# A minibinder against a Helicobacter bizzozeronii DUF1104 protein

## The target surface

The binder covers a mostly helical patch on the DUF1104 domain-containing protein from Helicobacter bizzozeronii. Lysines and arginines are prominent here, interspersed with small or nonpolar residues and a tyrosine. All structures are computed, and every effect on binding is a judgement from a model's assessment of the interface, with nothing measured.

Target sequence: MKSVKLGLSTLVLASLCSGLWANGVSFKDKSNQELIEMAGKVVPNEVPDYQMELFKRMKGMNAEQKKKFHDQLKEAADKNTENMTMEEFEKRREAIRAAIKARIAKMTRAEYKNSGLSAKSCGCHAKL

Starting binder, 80 residues: SDEDVSWDAVRIRLRPDQPVLEQQEDEEMKQLFRQMQQYARQKRKREFVRAFRRLRRLAKGKKDEDLEFFFEVIAILLSP

Co-folded model of the target and the binder:
């Protein structure tokens, strides 16, 4: 199949372009509703960026808006993960934790305090 | 155990040019920082954790935001 060989070169180029876009693509271009619908489905390595964007959005909200947003995120995450086995869920949680640790390790104090990745800043990231 | 710790990340936080190391004047704390650097290079988790806990105890009561951040990040990196 010629498409496999041509696809390999194209996949490498596409992967590099996707990788560059993934590195440059943030969640900042998504609506709050799109962010809610993604809850529980974000690839673990992208979860730090996702949680940081959620935190930025919540800083612009009053208390009622924050509660509604948090409740919607939790509900969507529960729905999107409801069919996972316990093993799959635990593996995902561990991968997310590792990704968050790796991100925190590279942060300045100012970045960390403003990120929303602290265990103390918000109790909402355990399921996301 | 040793594979649960990102020693590369730990060593970055212990580089000699980090503020917590450059600004430290207490001789016992400086000695503990040097021990932690050595144990991190050797990936000796038990010894590293023991030195870290002692350093944290000596720093108790100090009002140093850089040192507090250092302890928080190291604790995160060491946690399961």
């Amino acid at each position: 199949m010629k498409s496999v060989k041509l696809g390999l070169s194209t996949l490498v180029l596409a992967s590099l372009c996707s990788g560059l876009w993934a590195n440059g693509v943030s969640f900042k271009d998504k609506s709050n509703q799109e962010l809610i619908e993604m809850a529980g489905k974000v690839v673990p390595n992208e979860v730090p960026d996702y949680q940081m964007e959620l935190f930025k959005r919540m800083k612009g909200m009053n208390a009622e808006q924050k509660k509604k947003f948090h409740d919607q995120l939790k509900e969507a995450a529960d729905k999107n993960t409801e069919n996972m086995t316990m093993e799959e869920f635990e593996k995902r949680r561990e991968a997310i934790r590792a990704a968050i640790k790796a991100r925190i390790a590279k942060m300045t104090r100012a970045e960390y305090k403003n990120s929303g990745l602290s265990a103390k800043s918000c109790g909402c990231h355990a399921k996301l | 155990s040793d594979e649960d710790v990102s020693w590369d990340a730990v060593r970055i936080r212990l580089r000699p040019d980090q503020p917590v190391l450059e600004q430290q004047e207490d001789e016992e704390m400086k000695q503990l920082f040097r021990q932690m650097q050595q144990y991190a290079r050797q990936k000796r988790k038990r010894e590293f954790v023991r030195a870290f806990r002692r350093l944290r105890r000596l720093a108790k009561g100090k009002k140093d935001e850089d040192l507090e951040f250092f302890f928080e990040v190291i604790a995160i990196l060491l946690s399961p």

The patch runs from target R97 along a helix to K106, through a short loop at M107 and T108, and on to R109 and Y112. In the starting design, binder helix 4 lies across it, while R13 reaches in from binder helix 1. Each variant is made from the current lead, the best design so far, and compared with it. All mutations are in the binder.

## The N-terminal loop and helix 1

E3N leaves predicted binding about the same. Neither glutamate nor asparagine makes a steady target contact from this loop. Elsewhere, binder R13 settles against target A105, while binder E72 and I76 lose their packing on target Y112 and I104, to no clear net effect. The starting design remains the lead.

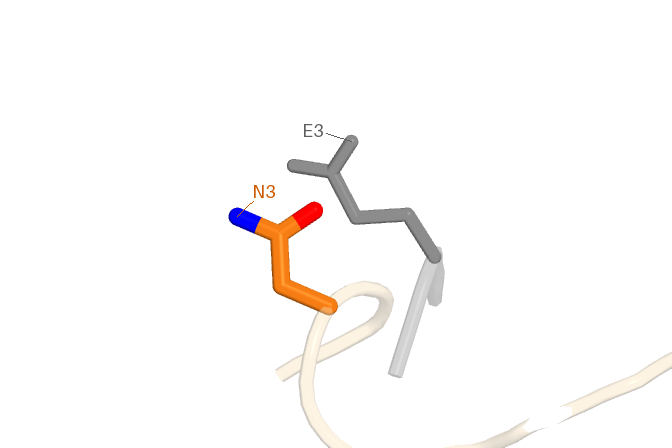
E3N, with no target residue close enough to draw; close-ups show the old side chain in gray, the new one in orange and target residues in blue. In every panel, a dashed line is a polar contact in that particular model; the discussion ignores those that don't recur across predictions.

I12L also makes no appreciable difference to predicted binding. Neither isomer keeps a steady hold on the target from this helix 1 position, so there is little for the change in branching to affect. Isoleucine stays.

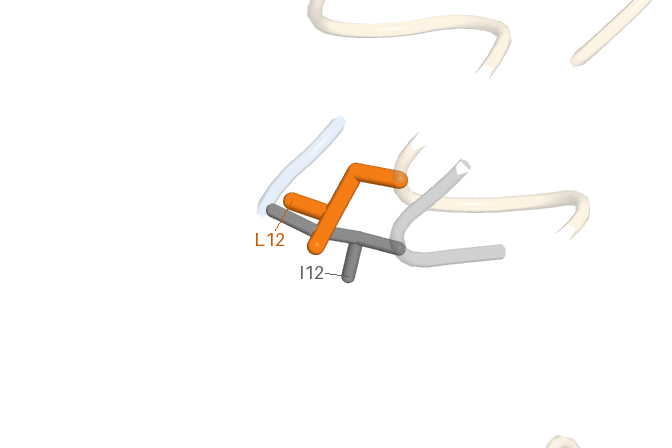
I12L, with no target residue within drawing range.

## Helix 4 and its tail

With F69M, predicted binding is much weaker. The phenylalanine in helix 4 rests against target T108, R109 and Y112, but with methionine the model cannot place the binder confidently. Methionine is also hydrophobic, which suggests that the site depends on the flat, rigid shape of the ring.

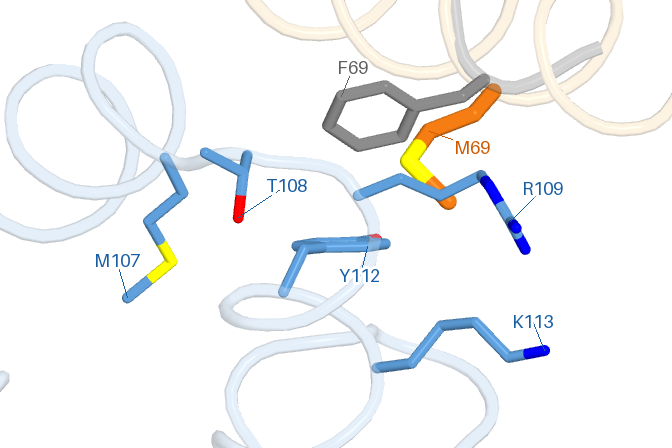
F69M laid onto the earlier design's pose, beside target M107, T108, R109, Y112 and K113.

The S79Y variant is predicted to bind far more weakly. S79, in the tail after helix 4, hydrogen bonds to target K101 through its backbone, and the tyrosine variant has no reliable docked position. Tyrosine has the same backbone groups, so the difficulty may be fitting its bulk into the tail. Serine is retained.

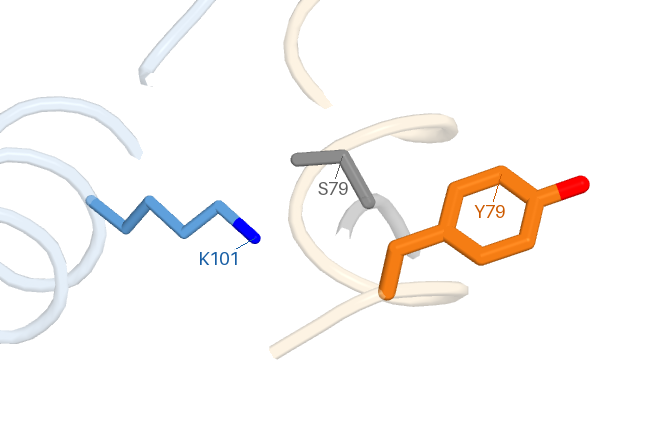
S79Y beside target K101.

## Helix 2 and the flanks of the interface

L32A is predicted to bind more tightly. Position 32 lies in helix 2 and has no steady target contact with either side chain. Elsewhere, binder I12 now meets target K106 and binder R13 meets A105, while binder E72 and I76 give up their packing on target Y112 and I104. The smaller residue may let the helices settle differently, but the contacts offer no direct explanation. This variant becomes the current lead.

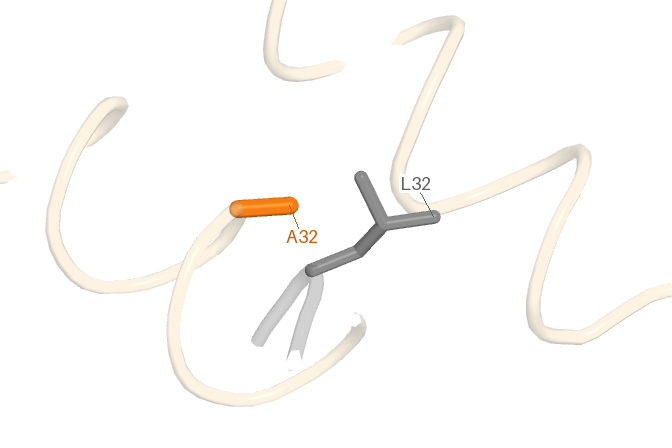
L32A, with no target residue near enough to show.

Predicted binding is essentially unchanged by E65Q. The glutamate in helix 4 lies against target R109 and forms a salt bridge with it. Glutamine keeps the packing and makes a hydrogen bond instead, so a neutral polar partner appears sufficient here. The lead keeps E65.

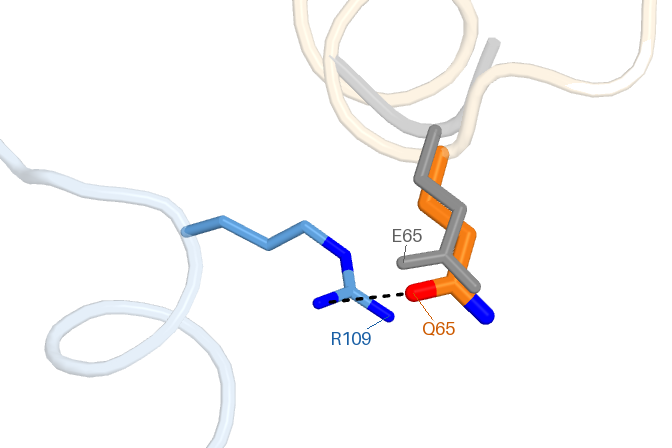
E65Q next to target R109.

A9L makes predicted binding much stronger. Alanine in helix 1 only grazes target K101, A102 and A105, whereas leucine reaches far enough to pack against them. The small target alanines and the hydrocarbon stem of the lysine plausibly offer a nonpolar surface for it to cover. Binder E72 and I76 also regain their packing on target Y112 and I104. The current lead now carries L32A and A9L.

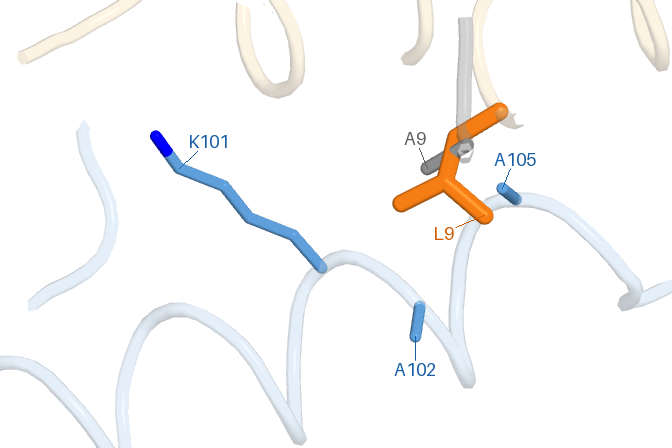
A9L facing target K101, A102 and A105.

## Helix 4 over the target's helices and loop

For F69W, predicted binding is far weaker. Tryptophan keeps the phenylalanine's contacts with target T108, R109 and Y112, extends to I104 and hydrogen bonds to the M107 backbone. However, binder E65 loses both its salt bridge and its packing with target R109, and binder I12 leaves target K106. The larger ring seems to fit only by disturbing the rest of the interface.

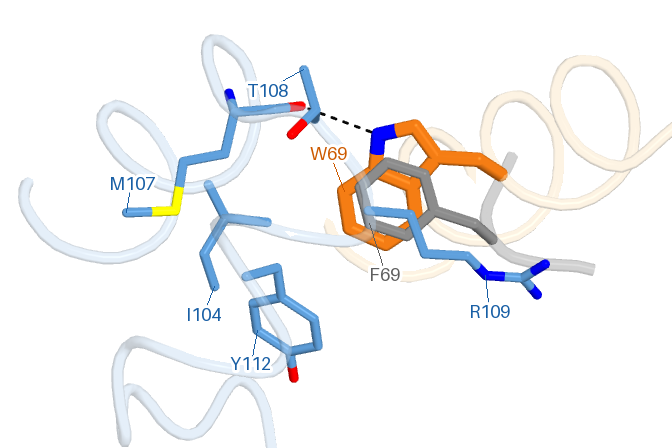
F69W among target I104, M107, T108, R109 and Y112.

I76L weakens predicted binding. Isoleucine packs against target I104 and Y112, while leucine keeps I104, leaves Y112 and touches K101 and A119. Nearby, binder V73 shifts from target I104 to A105, and binder L77 loses target K101. Isoleucine's branching close to the backbone probably suits this tightly shared surface better, and it stays in the lead.

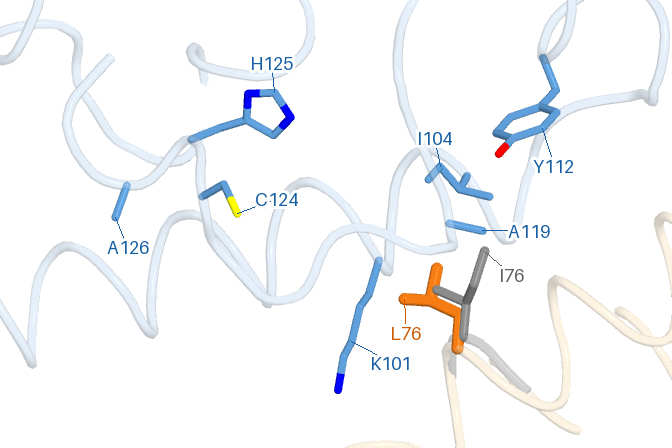
I76L with nearby target residues including K101, I104, Y112 and A119.

The F69Y variant is predicted to bind more weakly. Tyrosine preserves the ring's packing on target T108, R109 and Y112 and adds hydrogen bonds to the backbone of M107 and T108, but binder E72 no longer packs on Y112. The new bonds may not repay the cost of accommodating a hydroxyl and removing its surrounding water. The loss is milder than with methionine or tryptophan, consistent with a preference for phenylalanine's shape.

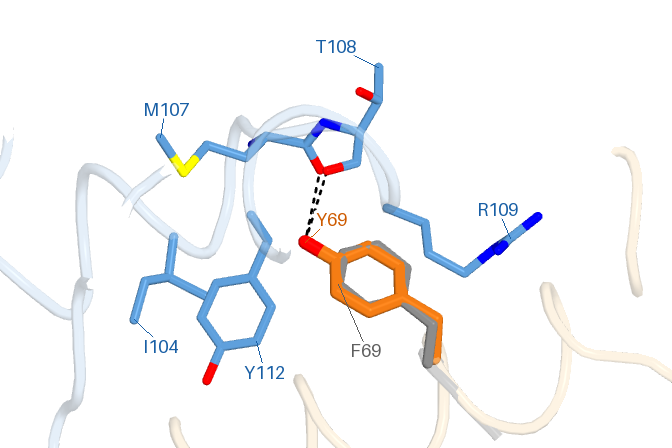
F69Y surrounded by target I104, M107, T108, R109 and Y112.

## Around the target's connecting loop

R13E is predicted to bind much more weakly. The arginine hydrogen bonds to the backbone of target A105 and M107, where the helix ends and carbonyl oxygens are typically exposed. With glutamate, no trustworthy pose emerges. A carboxylate cannot donate those bonds, which likely matters more than the positive charges on the surrounding target surface.

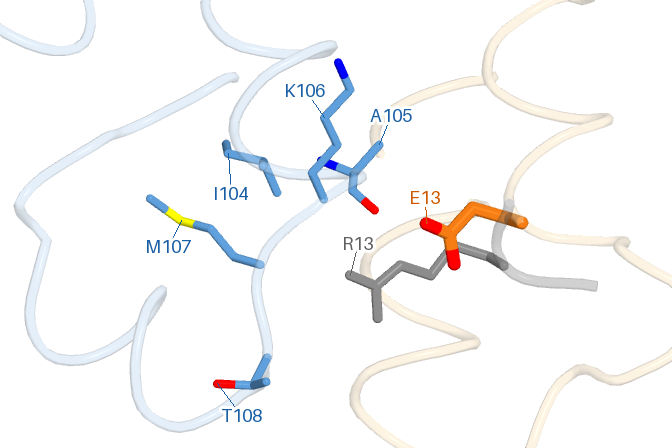
R13E beside target residues I104 through T108.

Predicted binding is much weaker with F69Q. The ring's packing against target T108, R109 and Y112 gives way to a complex the model cannot settle on. A flexible, polar amide is presumably a poor replacement for that broad nonpolar face.

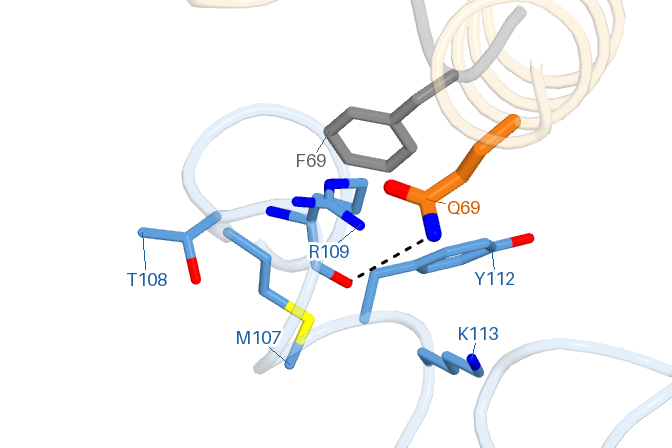
F69Q near target M107, T108, R109, Y112 and K113.

F69E likewise leaves predicted binding far weaker. Glutamate could in principle pair with target R109, yet the phenylalanine's contacts are replaced by no confident arrangement at all. Taken together, the substitutions suggest that this site favors a plain aromatic ring of just this size, and F69 remains.

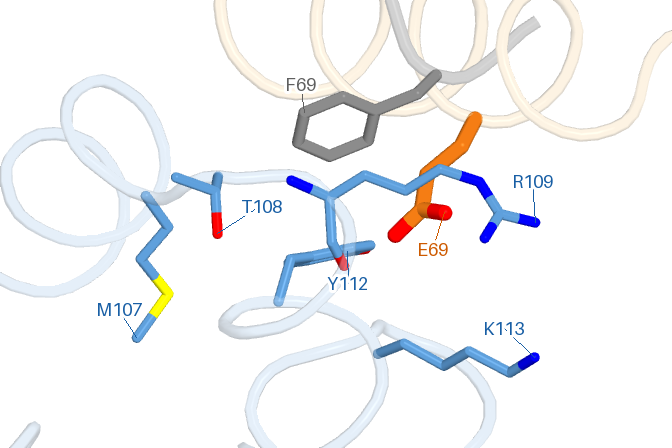
F69E near target M107, T108, R109, Y112 and K113.

## The C-terminus and the target's lysine-bearing helix

With P80R, the binder is predicted to bind more weakly. Proline and arginine both make a backbone hydrogen bond to target R97, so the contacts do not account for the difference. Added flexibility, or a positive charge near target R97 and K101, could be responsible. The lead keeps proline.

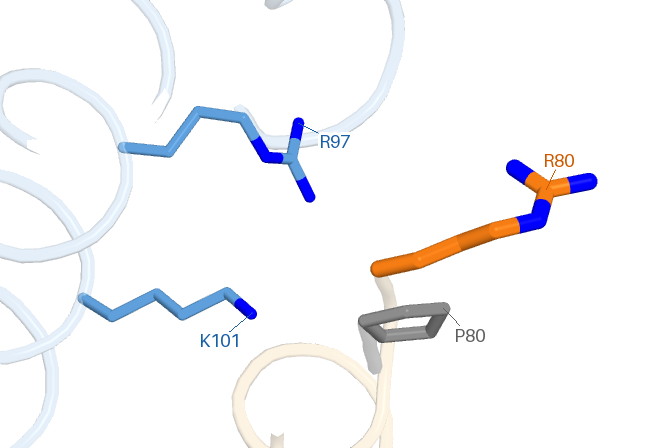
P80R beside target R97 and K101.

R13L makes predicted binding much weaker. Leucine loses the arginine's hydrogen bonds to the target A105 and M107 backbone and finds no steady contact of its own. The binder shifts position, with its I12 leaving target K106 and its L77 leaving A105. Since neither leucine nor glutamate has a side-chain donor here, arginine's hydrogen bonds probably help anchor the pose.

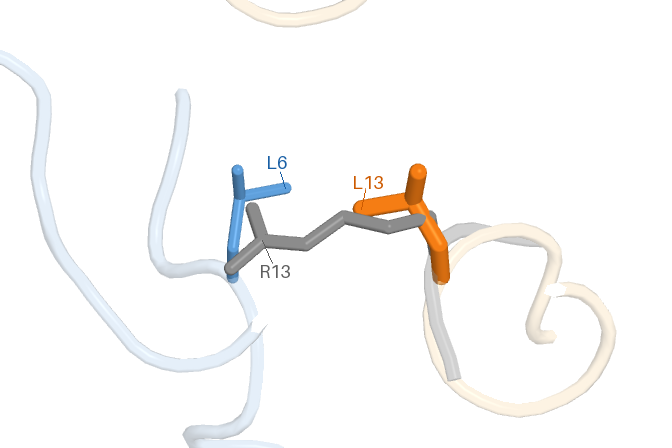
R13L with the old binder laid onto the new pose, and target L6 drawn.

Predicted binding is stronger with P16L. Proline has no steady target contact, whereas leucine packs against target K106, probably along the nonpolar part of the lysine. Removing a proline may also steady helix 1, and this variant cannot separate the two effects. P16L joins L32A and A9L in the current lead.

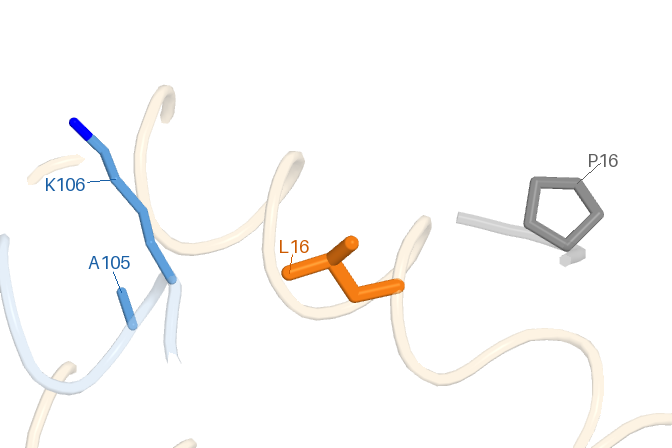
P16L near target A105 and K106, with the old binder laid onto the new pose.

The L77F variant is predicted to bind far more weakly. Both side chains pack on target K101 and A105, but with phenylalanine the neighboring binder residue I76 moves from target I104 to K101. The ring may be too bulky for this spot, pulling apart a useful hydrophobic pairing. Leucine stays.

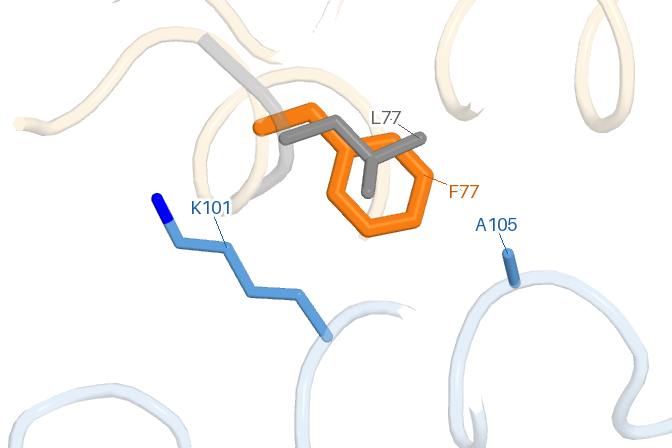
L77F against target K101 and A105.

L9Q gives weaker predicted binding. Glutamine still lies against target A102 and A105, as leucine does in the current lead, and binder F69 gains a contact with target M107. A polar amide is likely a poorer match for the alanine methyl groups. Along with A9L, this suggests that position 9 needs both reach and hydrophobicity, and L9 is kept.

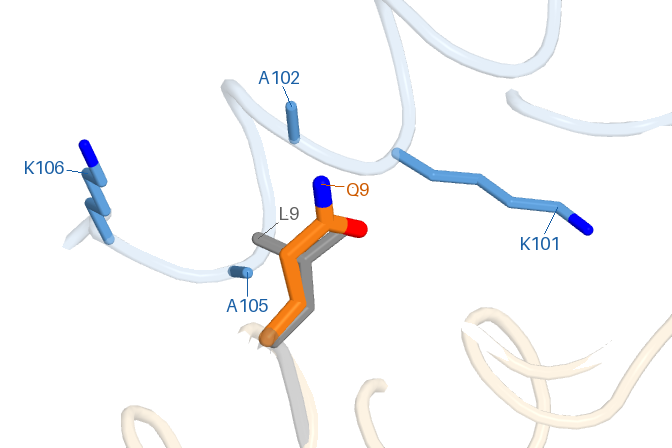
L9Q facing target K101, A102, A105 and K106.

## The resulting design

The best design overall carries A9L, P16L and L32A. It is predicted to bind much more tightly than the starting design, and its interface is modelled with confidence.

Final binder sequence: SDEDVSWDLVRIRLRLDQPVLEQQEDEEMKQAFRQMQQYARQKRKREFVRAFRRLRRLAKGKKDEDLEFFFEVIAILLSP

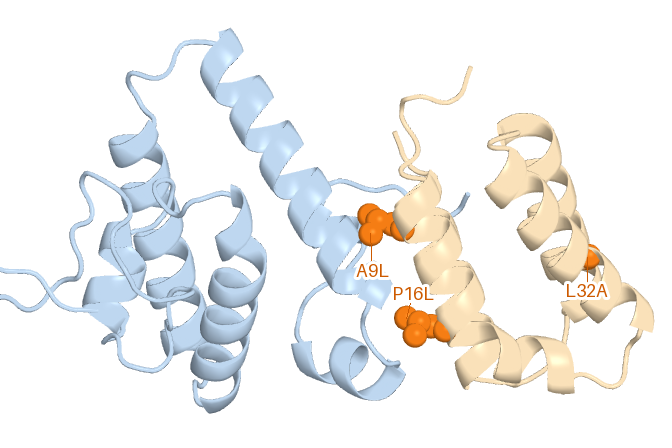
The whole final complex, with the target in pale blue, the binder in pale orange and side chains that differ from the start as orange spheres.

## What this target wants from a binder

The predictions favor nonpolar packing along the target's helix, supported by hydrogen bonds at its end. On binder helix 1, they favor leucine at 9 over target A102 and A105, leucine at 16 alongside I12 against target K106, and arginine at 13 bonding to the target A105 and M107 backbone. Away from the interface, alanine is preferred to leucine at 32, for reasons that remain unclear.

On binder helix 4, they favor phenylalanine at 69 against target T108, R109 and Y112. Isoleucine at 76 joins V73 on target I104, and leucine at 77 covers target K101 and A105. Binder E72 hydrogen bonds to target Y112, and binder E65 and D66 form salt bridges with target R109, although glutamine serves about as well at 65. In the tail, S79 and P80 hold target K101 and R97 through backbone hydrogen bonds.

The predictions argue against replacing binder F69 or R13, using leucine at 76, putting bulky rings at 77 or 79, placing arginine at 80, or leaving position 9 small or polar. Extra contacts alone do not make predicted binding stronger, particularly when they displace ones already in place.